# Reshaping a minibinder against a KOW domain protein

The target, a KOW domain-containing protein from Eubacteriales: MDIGDRVTITNYGHIDNKNVRSRDKGTIVDIVEFKGMYSICVEVDRHIKGHNGNGRGKDGHCVWVSPKTLALEVKKDNKKKRYE

The starting minibinder: MTQFEENAEAVIELAKVVLKKAKEEGEGEIAEELLKIVKEVLEKVKGEPEEEKLDIADAILSALASLLYGGKKISKERIQKVINFLKEIKKEN

The two are predicted to dock like this:
Amino acid sequence: MDIGDRVTITNYGHIDNKNVRSRDKGTIVDIVEFKGMYSICVEVDRHIKGHNGNGRGKDGHCVWVSPKTLALEVKKDNKKKRYE
Amino acid sequence: MTQFEENAEAVIELAKVVLKKAKEEGEGEIAEELLKIVKEVLEKVKGEPEEEKLDIADAILSALASLLYGGKKISKERIQKVINFLKEIKKEN
Repeated sequence: MDIGDRVTITNYGHIDNKNVRSRDKGTIVDIVEFKGMYSICVEVDRHIKGHNGNGRGKDGHCVWVSPKTLALEVKKDNKKKRYE
Repeated sequence: MTQFEENAEAVIELAKVVLKKAKEEGEGEIAEELLKIVKEVLEKVKGEPEEEKLDIADAILSALASLLYGGKKISKERIQKVINFLKEIKKEN
């Protein structure tokens, strides 16, 4: 998991923001490590009455969560239709 | 040591870092309450399945991260929000 990755919030664990829902989508904007444990700041696509991720995300959209609450979005190798 | 014991020790250490910073900002009294509730939650969940204990330790770490890595002062209101979150976990376990 890296900054900029697209993620989906799963129904796993406790999150200290009451507005976050399972299947909410977002973008990783920060990652911190402390003694082998990790926390990830996610900018959620919808407004969740969160914070601004220390200026790294949109105000009201950010929340710190455990990596276990996140699933990486699978990148599809789709050919986009080209306008000819 | 079990993985939970290692993680609980790390969580308590991060809570002490929060306390030190909060004292510098004049909020030492409520930050001591925060440290106390962190320890109480970790102790209360010791009897739970390992996966549940690890998930709770992870949740506490993220709540503490919101205080330290939020880039603003560790205000009484922010600390109280985390205390309330932890009290809900304690009540449910």

The site spanned the target's strand residues Val32, Phe34, Met37 to Ser39 and Trp64, loops around His14 and His51, and Lys68. The binder laid helix 3 across it, flanked by helix 1, helix 4 and a loop carrying Tyr69. Every structure and binding outcome here was computed, not measured. Each round modified the parent, the best design up to that point.

## Helix 3 and its flanks

In round 1, Ile89Ala decreased predicted affinity. Ile89, on helix 4, had rested against the target's His14, whereas alanine kept no steady contact, probably being too short to reach the ring.

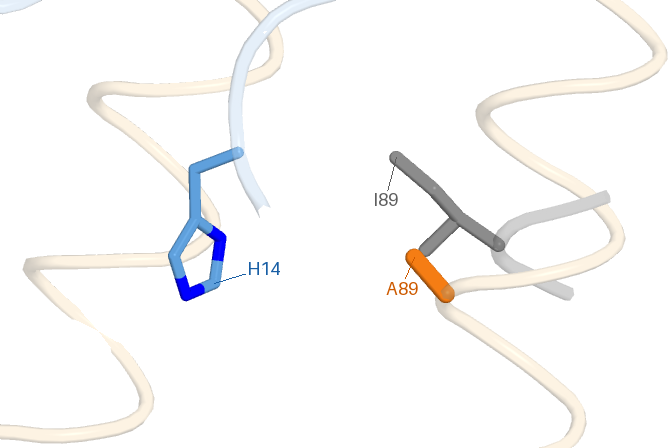
Ile89Ala near target His14, with the old side chain gray, the new one orange and target residues blue. In every panel, a dashed line is a polar contact in that particular model; the description keeps to bonds found in a majority of the models.

Round 2 tried Ser62Tyr, which was predicted to bind far more weakly. From the middle of helix 3, serine had hydrogen-bonded to the target's Ser39 and the backbone of its Val65 and Ser66, while packing against Trp64 and Val65. With tyrosine, the binder could not be placed confidently, suggesting that this polar niche had no room for a ring.

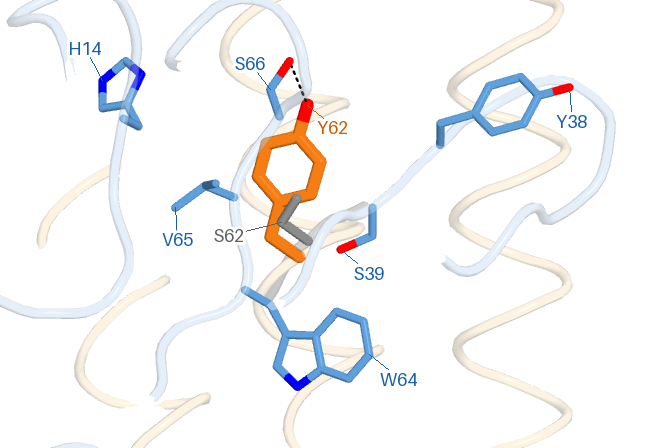
Ser62Tyr with target Ser39, Trp64, Val65 and Ser66.

Ala57Leu, in round 3, was predicted to bind worse. Either side chain on helix 3 only grazed the target's Met37, and the binder's Tyr69 even gained a backbone hydrogen bond to target Trp64. The contacts left the decline unexplained.

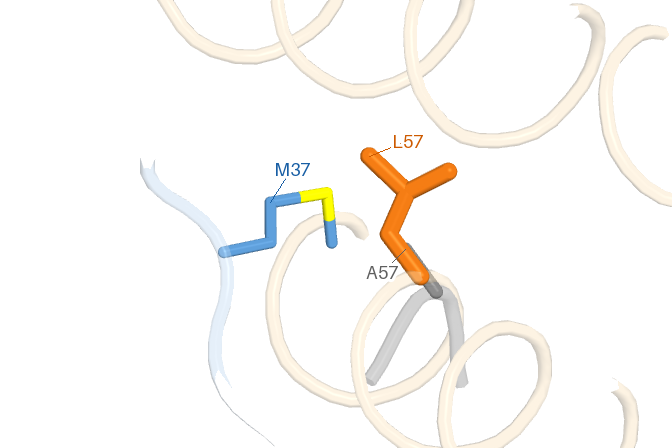
Ala57Leu beside target Met37.

With Glu13Asp + Leu14Phe in round 4, predicted affinity increased, and this design became the parent. On helix 1, Asp13 kept glutamate's packing against the target's Phe34 and Lys35 and added a salt bridge to that lysine. Phe14 met Phe34 as leucine had, now ring against ring.

The binder's Ala10, Val17 and Tyr69 also gained contacts with target Met37, Phe34 and Asn54, respectively, while its Ser66 left Trp64. Better charge pairing and aromatic packing were both plausible causes, but the replacements could not be credited separately.

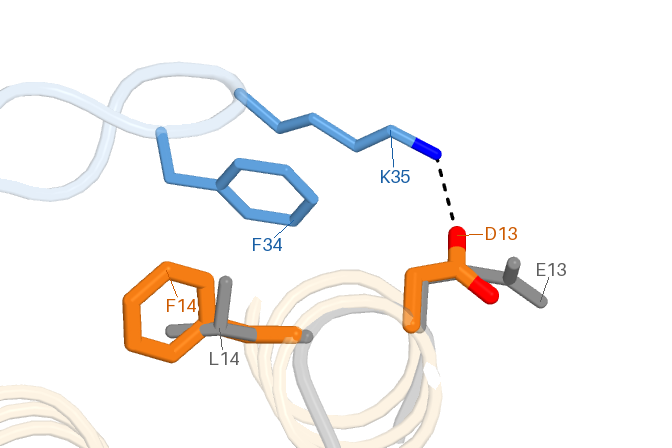
Glu13Asp + Leu14Phe with target Phe34 and Lys35.

Round 5 combined Ala65Val + Phe85Leu, giving what was expected to be a weaker binder. Valine on helix 3 extended alanine's contact with target Trp64 to Val32 and Ser39. On helix 4, leucine held the target's His14 and Asp16 but lost phenylalanine's reach to Ile15. Ala10, Val17 and Leu61 of the binder also shed contacts, so crowding at 65, poorer coverage at 85, or both could have been responsible.

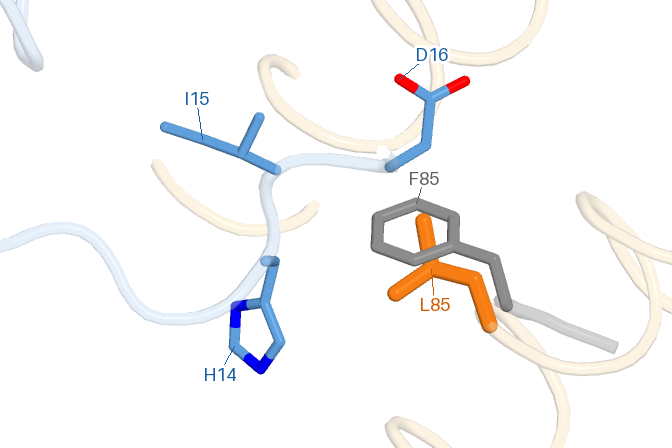
Phe85Leu against target His14, Ile15 and Asp16.

Predicted affinity decreased sharply with Leu54Arg + Leu61Pro in round 6. Arginine lost leucine's glancing contact with the target's Lys68, and proline kept target Met37 but gave up Tyr38. The binder's Ser62 also lost its hydrogen bond to Ser39. Proline cannot donate a backbone hydrogen bond and may have distorted helix 3, although a positive charge near Lys68 could also have hurt.

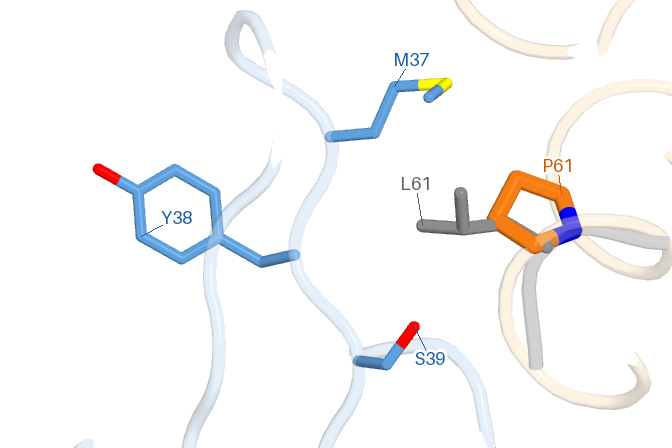
Leu61Pro near target Met37, Tyr38 and Ser39.

## The hydrophobic contacts

Round 7's Phe85Trp left predicted affinity essentially unchanged, and the parent stayed. Tryptophan covered the same target residues, His14, Ile15 and Asp16. The binder's Ile56 gained contact with His14 as Ile89 lost it, so the larger ring seemed merely to redistribute the packing.

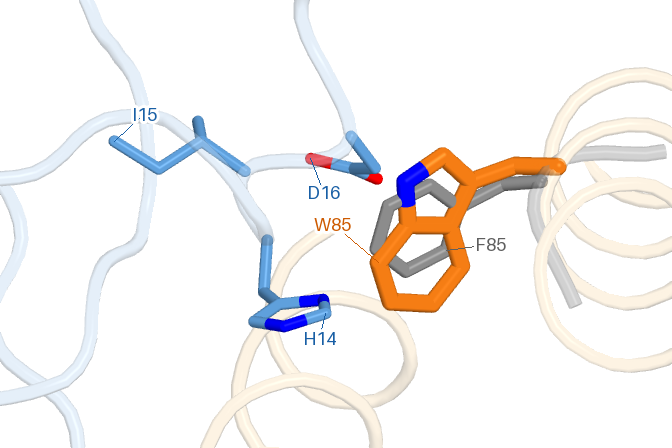
Phe85Trp over target His14, Ile15 and Asp16.

Leu61Phe, in round 8, was predicted to bind about as well as the parent and was not kept. The ring added the target's Phe34 and Ser39 to leucine's Met37 and Tyr38. However, the binder's Ala10 lost target Lys35, perhaps cancelling the gain.

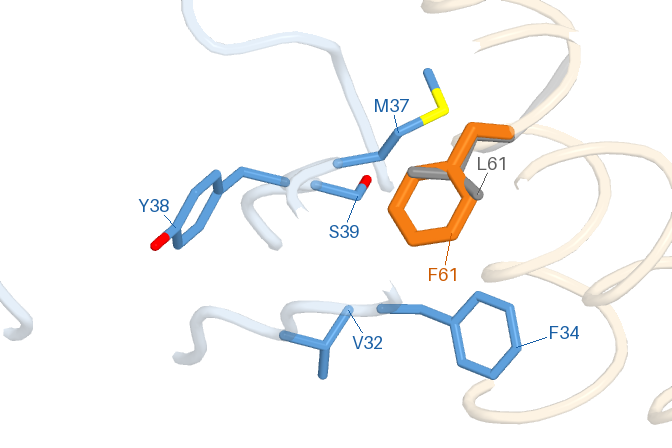
Leu61Phe among target Phe34, Met37, Tyr38 and Ser39.

In round 9, Ala10Glu was expected to be a much weaker binder. Alanine on helix 1 had packed against the target's Lys35 and Met37, but glutamate kept only Lys35 and formed no salt bridge. The binder's Asp13 and Val17 lost packing too, as though the longer, charged side chain had nudged the helix away.

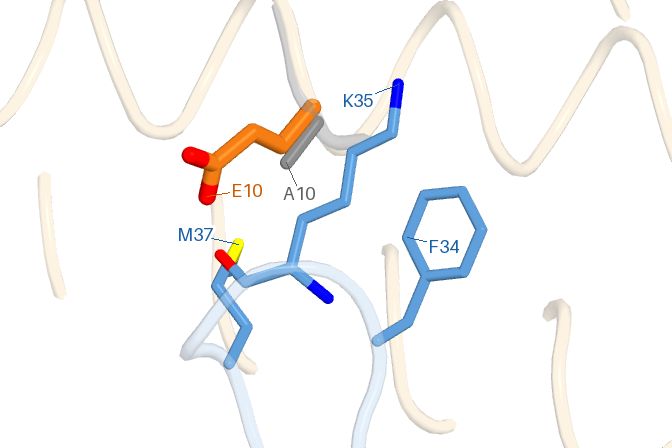
Ala10Glu near target Phe34, Lys35 and Met37.

## The loop after helix 3 and the surrounding helices

Round 10 introduced Gly70Ser, which was predicted to bind more tightly and became the parent, retaining Asp13 and Phe14. Glycine had only brushed the target's His51, Asn52, Asn54 and Trp64. Serine packed against His51 and hydrogen-bonded to it. A small polar anchor for the loop apparently outweighed the loss of contact between binder Val17 and target Phe34.

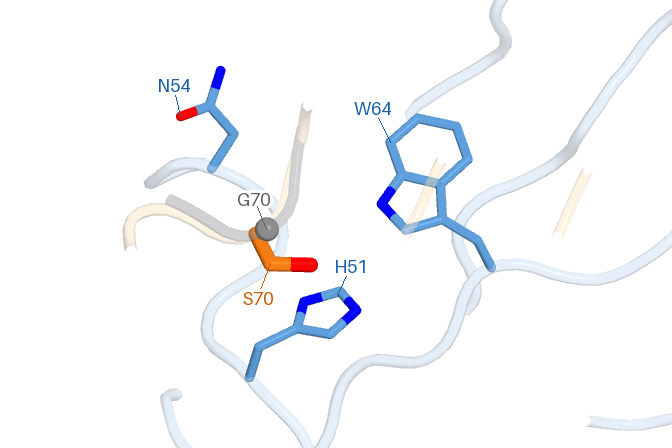
Gly70Ser with target His51, Asn54 and Trp64.

On this parent, Ala10Glu in round 11 greatly decreased predicted affinity. Glutamate again held the target's Lys35 while losing Met37, and a hydrogen bond from binder Ser66 to target Asp16 disappeared. The loop's anchor evidently could not compensate.

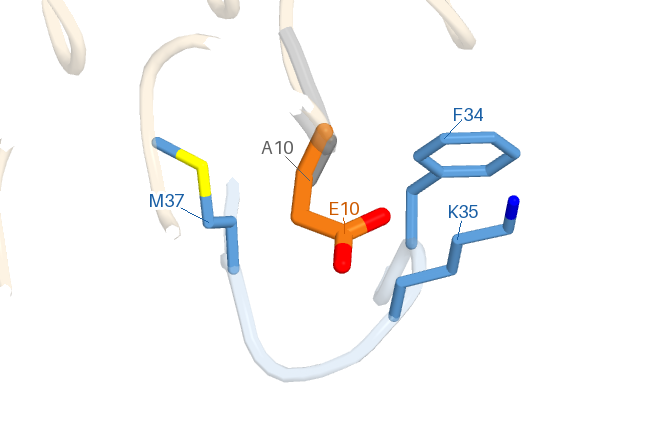
Ala10Glu beside target Lys35 and Met37.

Glu51Asn made no appreciable difference to predicted affinity in round 12 and was set aside. Neither side chain at this helix 3 position touched the target steadily, which probably explained why the charge was dispensable.

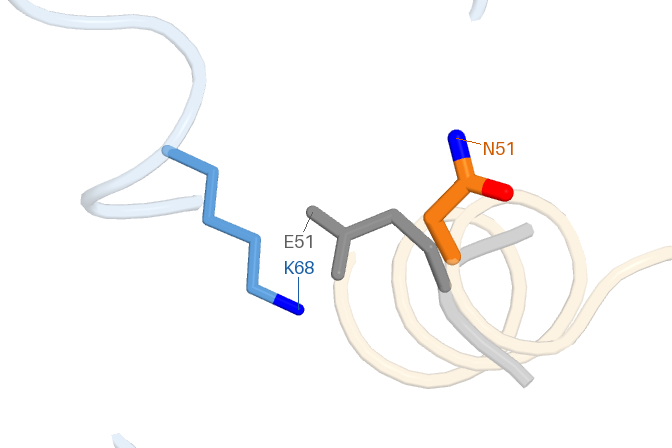
Glu51Asn shown with target Lys68.

Round 13 returned to Phe85Trp, and predicted affinity held level, so phenylalanine remained. Both rings lay on the target's His14, Ile15 and Asp16, and the extra aromatic surface found no new partner.

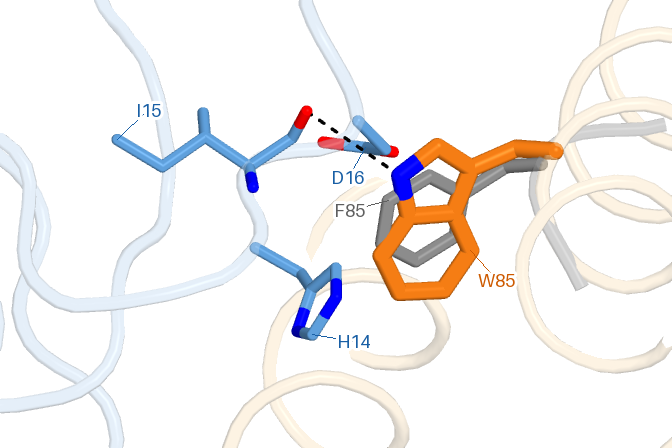
Phe85Trp with target His14, Ile15 and Asp16.

The Ile56Val + Ala57Phe design of round 14 was predicted to bind far worse. Valine lost isoleucine's faint contact with target His14, while phenylalanine, like alanine, merely skimmed Met37. Packing gained by the binder's Asp58 and Leu61 did not offset the decline. Together with Ala57Leu, this suggested that bulk at 57 disturbed the binder's own packing, though Val56 may have contributed.

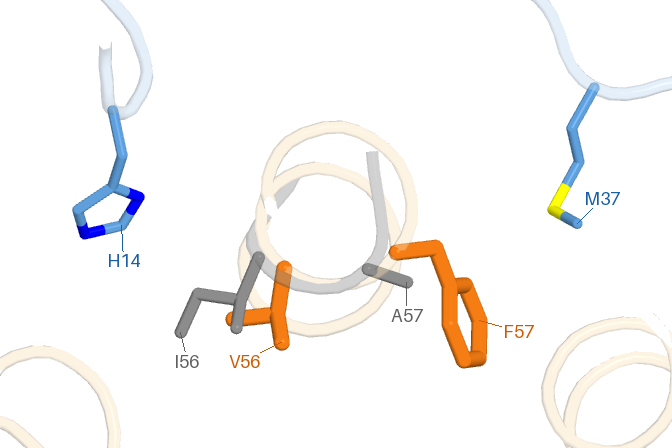
Ile56Val + Ala57Phe near target His14 and Met37.

For Glu43Asp + Leu61Phe in round 15, predicted affinity was about the same, and neither replacement was adopted. Position 43, on helix 2, had no steady target contact with either acid. Phe61 again reached the target's Phe34 and Ser39, and binder Ala10 again lost Lys35.

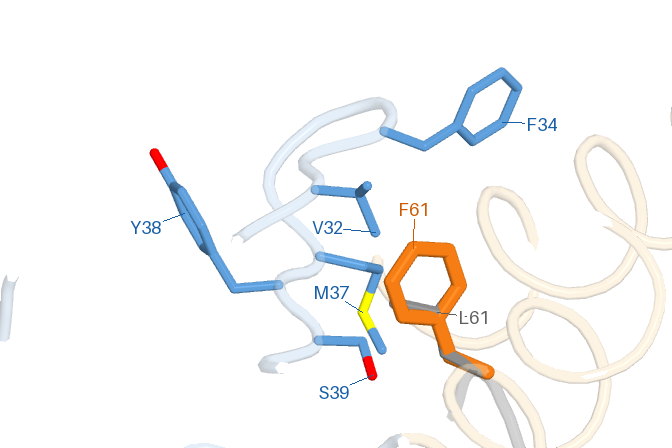
Leu61Phe against target Phe34, Met37, Tyr38 and Ser39.

Round 16 paired Tyr69Asn + Ser70Leu, and the design was predicted to bind much more weakly. Tyrosine had packed on the target's Val32 and Trp64, with a backbone hydrogen bond to Trp64, while serine had held His51. Both new residues settled against target Asn54 instead, Leu70 through a backbone hydrogen bond as well. That seemed a poor exchange for an aromatic contact and a polar anchor, whose separate costs remained unknown.

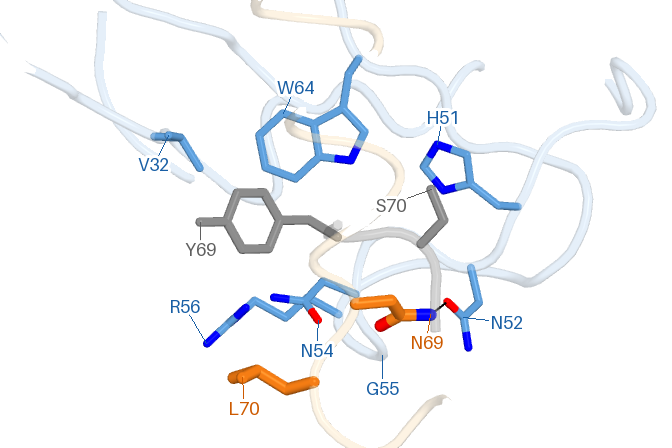
Tyr69Asn + Ser70Leu with target Val32, His51, Asn54 and Trp64.

## Around the target's Phe34 and Met37

Leu54Ile + Leu61Phe, in round 17, was expected to be neither a stronger nor a weaker binder, leaving the parent in place. Isoleucine touched the target's Lys68 as lightly as leucine had, and Phe61 made its familiar broader contacts at the expense of binder Ala10's hold on Lys35.

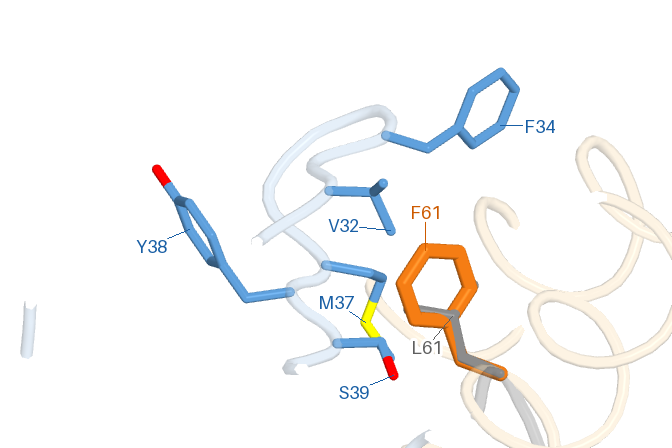
Leu61Phe near target Val32, Phe34, Met37 and Tyr38.

Leu61Phe alone, in round 18, left predicted affinity steady and was not carried forward. The ring spanned the target's Phe34, Met37, Tyr38 and Ser39, and binder Val17 regained Phe34, but Ala10 lost Lys35. Wider contact did not by itself improve the prediction.

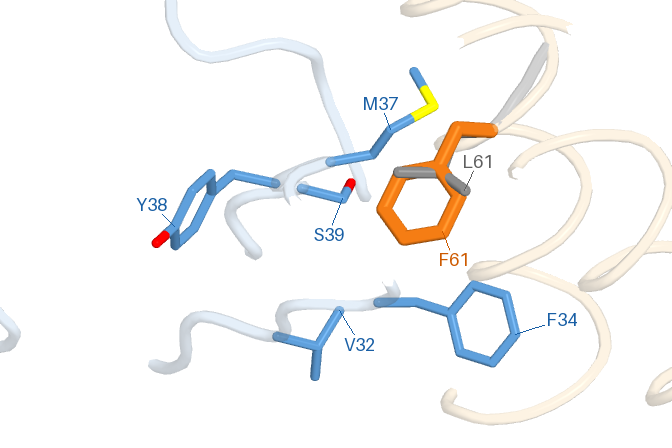
Leu61Phe with target Phe34, Met37, Tyr38 and Ser39.

In round 19, Ala10Tyr + Phe14Leu caused a large decrease in predicted affinity. Tyr10 still touched the target's Lys35 and Met37, and Leu14 still met Phe34, so the contacts offered no explanation. Crowding at 10 would fit the glutamate results, but losing the ring at 14 could also have mattered.

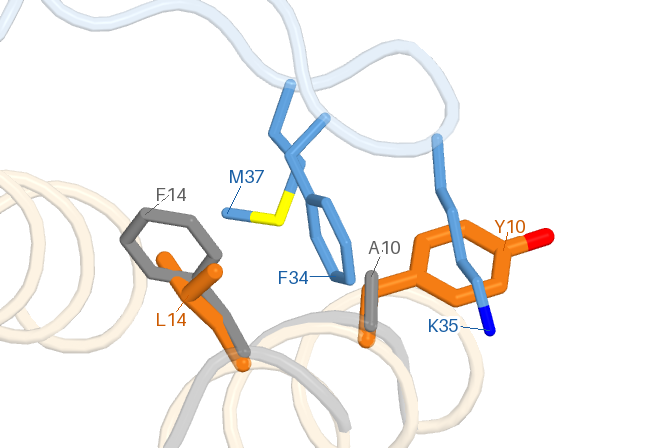
Ala10Tyr + Phe14Leu against target Phe34, Lys35 and Met37.

## What this target wants from a binder

The best design came from round 10 and carried Glu13Asp + Leu14Phe + Gly70Ser. It had a confidently modelled interface and was predicted to bind more tightly than the starting design.

Its sequence: MTQFEENAEAVIDFAKVVLKKAKEEGEGEIAEELLKIVKEVLEKVKGEPEEEKLDIADAILSALASLLYSGKKISKERIQKVINFLKEIKKEN

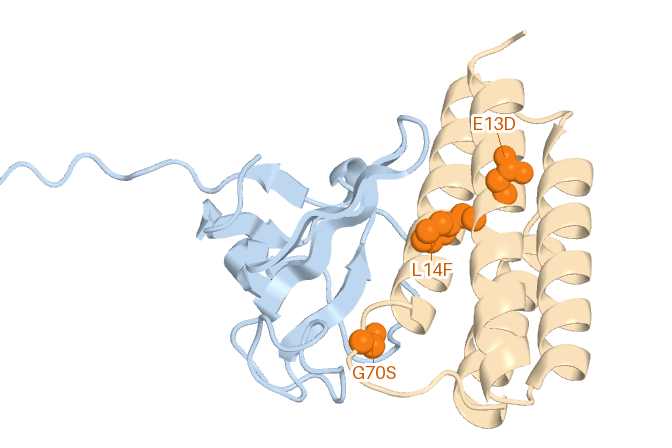
The final complex, with the target pale blue, the binder pale orange and side chains differing from the start as orange spheres.

On helix 3, the predictions favored a small, polar Ser62 bonded to the target's Ser39 and nearby backbone, with leucine or phenylalanine at 61 over Met37 and Tyr38. The binder's Asp55 and Asp58 paired with target Lys68, although neither was varied.

On helix 1, they favored a compact Ala10, plus Asp13 and Phe14 together facing the target's Lys35 and Phe34. The preferred loop placed Tyr69 on target Val32 and Trp64, and a hydrogen-bonding Ser70 at His51. On helix 4, an aromatic at 85 and Ile89 covered the target's His14 region.

The predictions argued against larger side chains at binder positions 10, 57 and 62, and against trimming Ile89. Proline at 61, valine at 65, leucine at 85 and the loss of Tyr69 also warranted caution, though each was tested only alongside another replacement.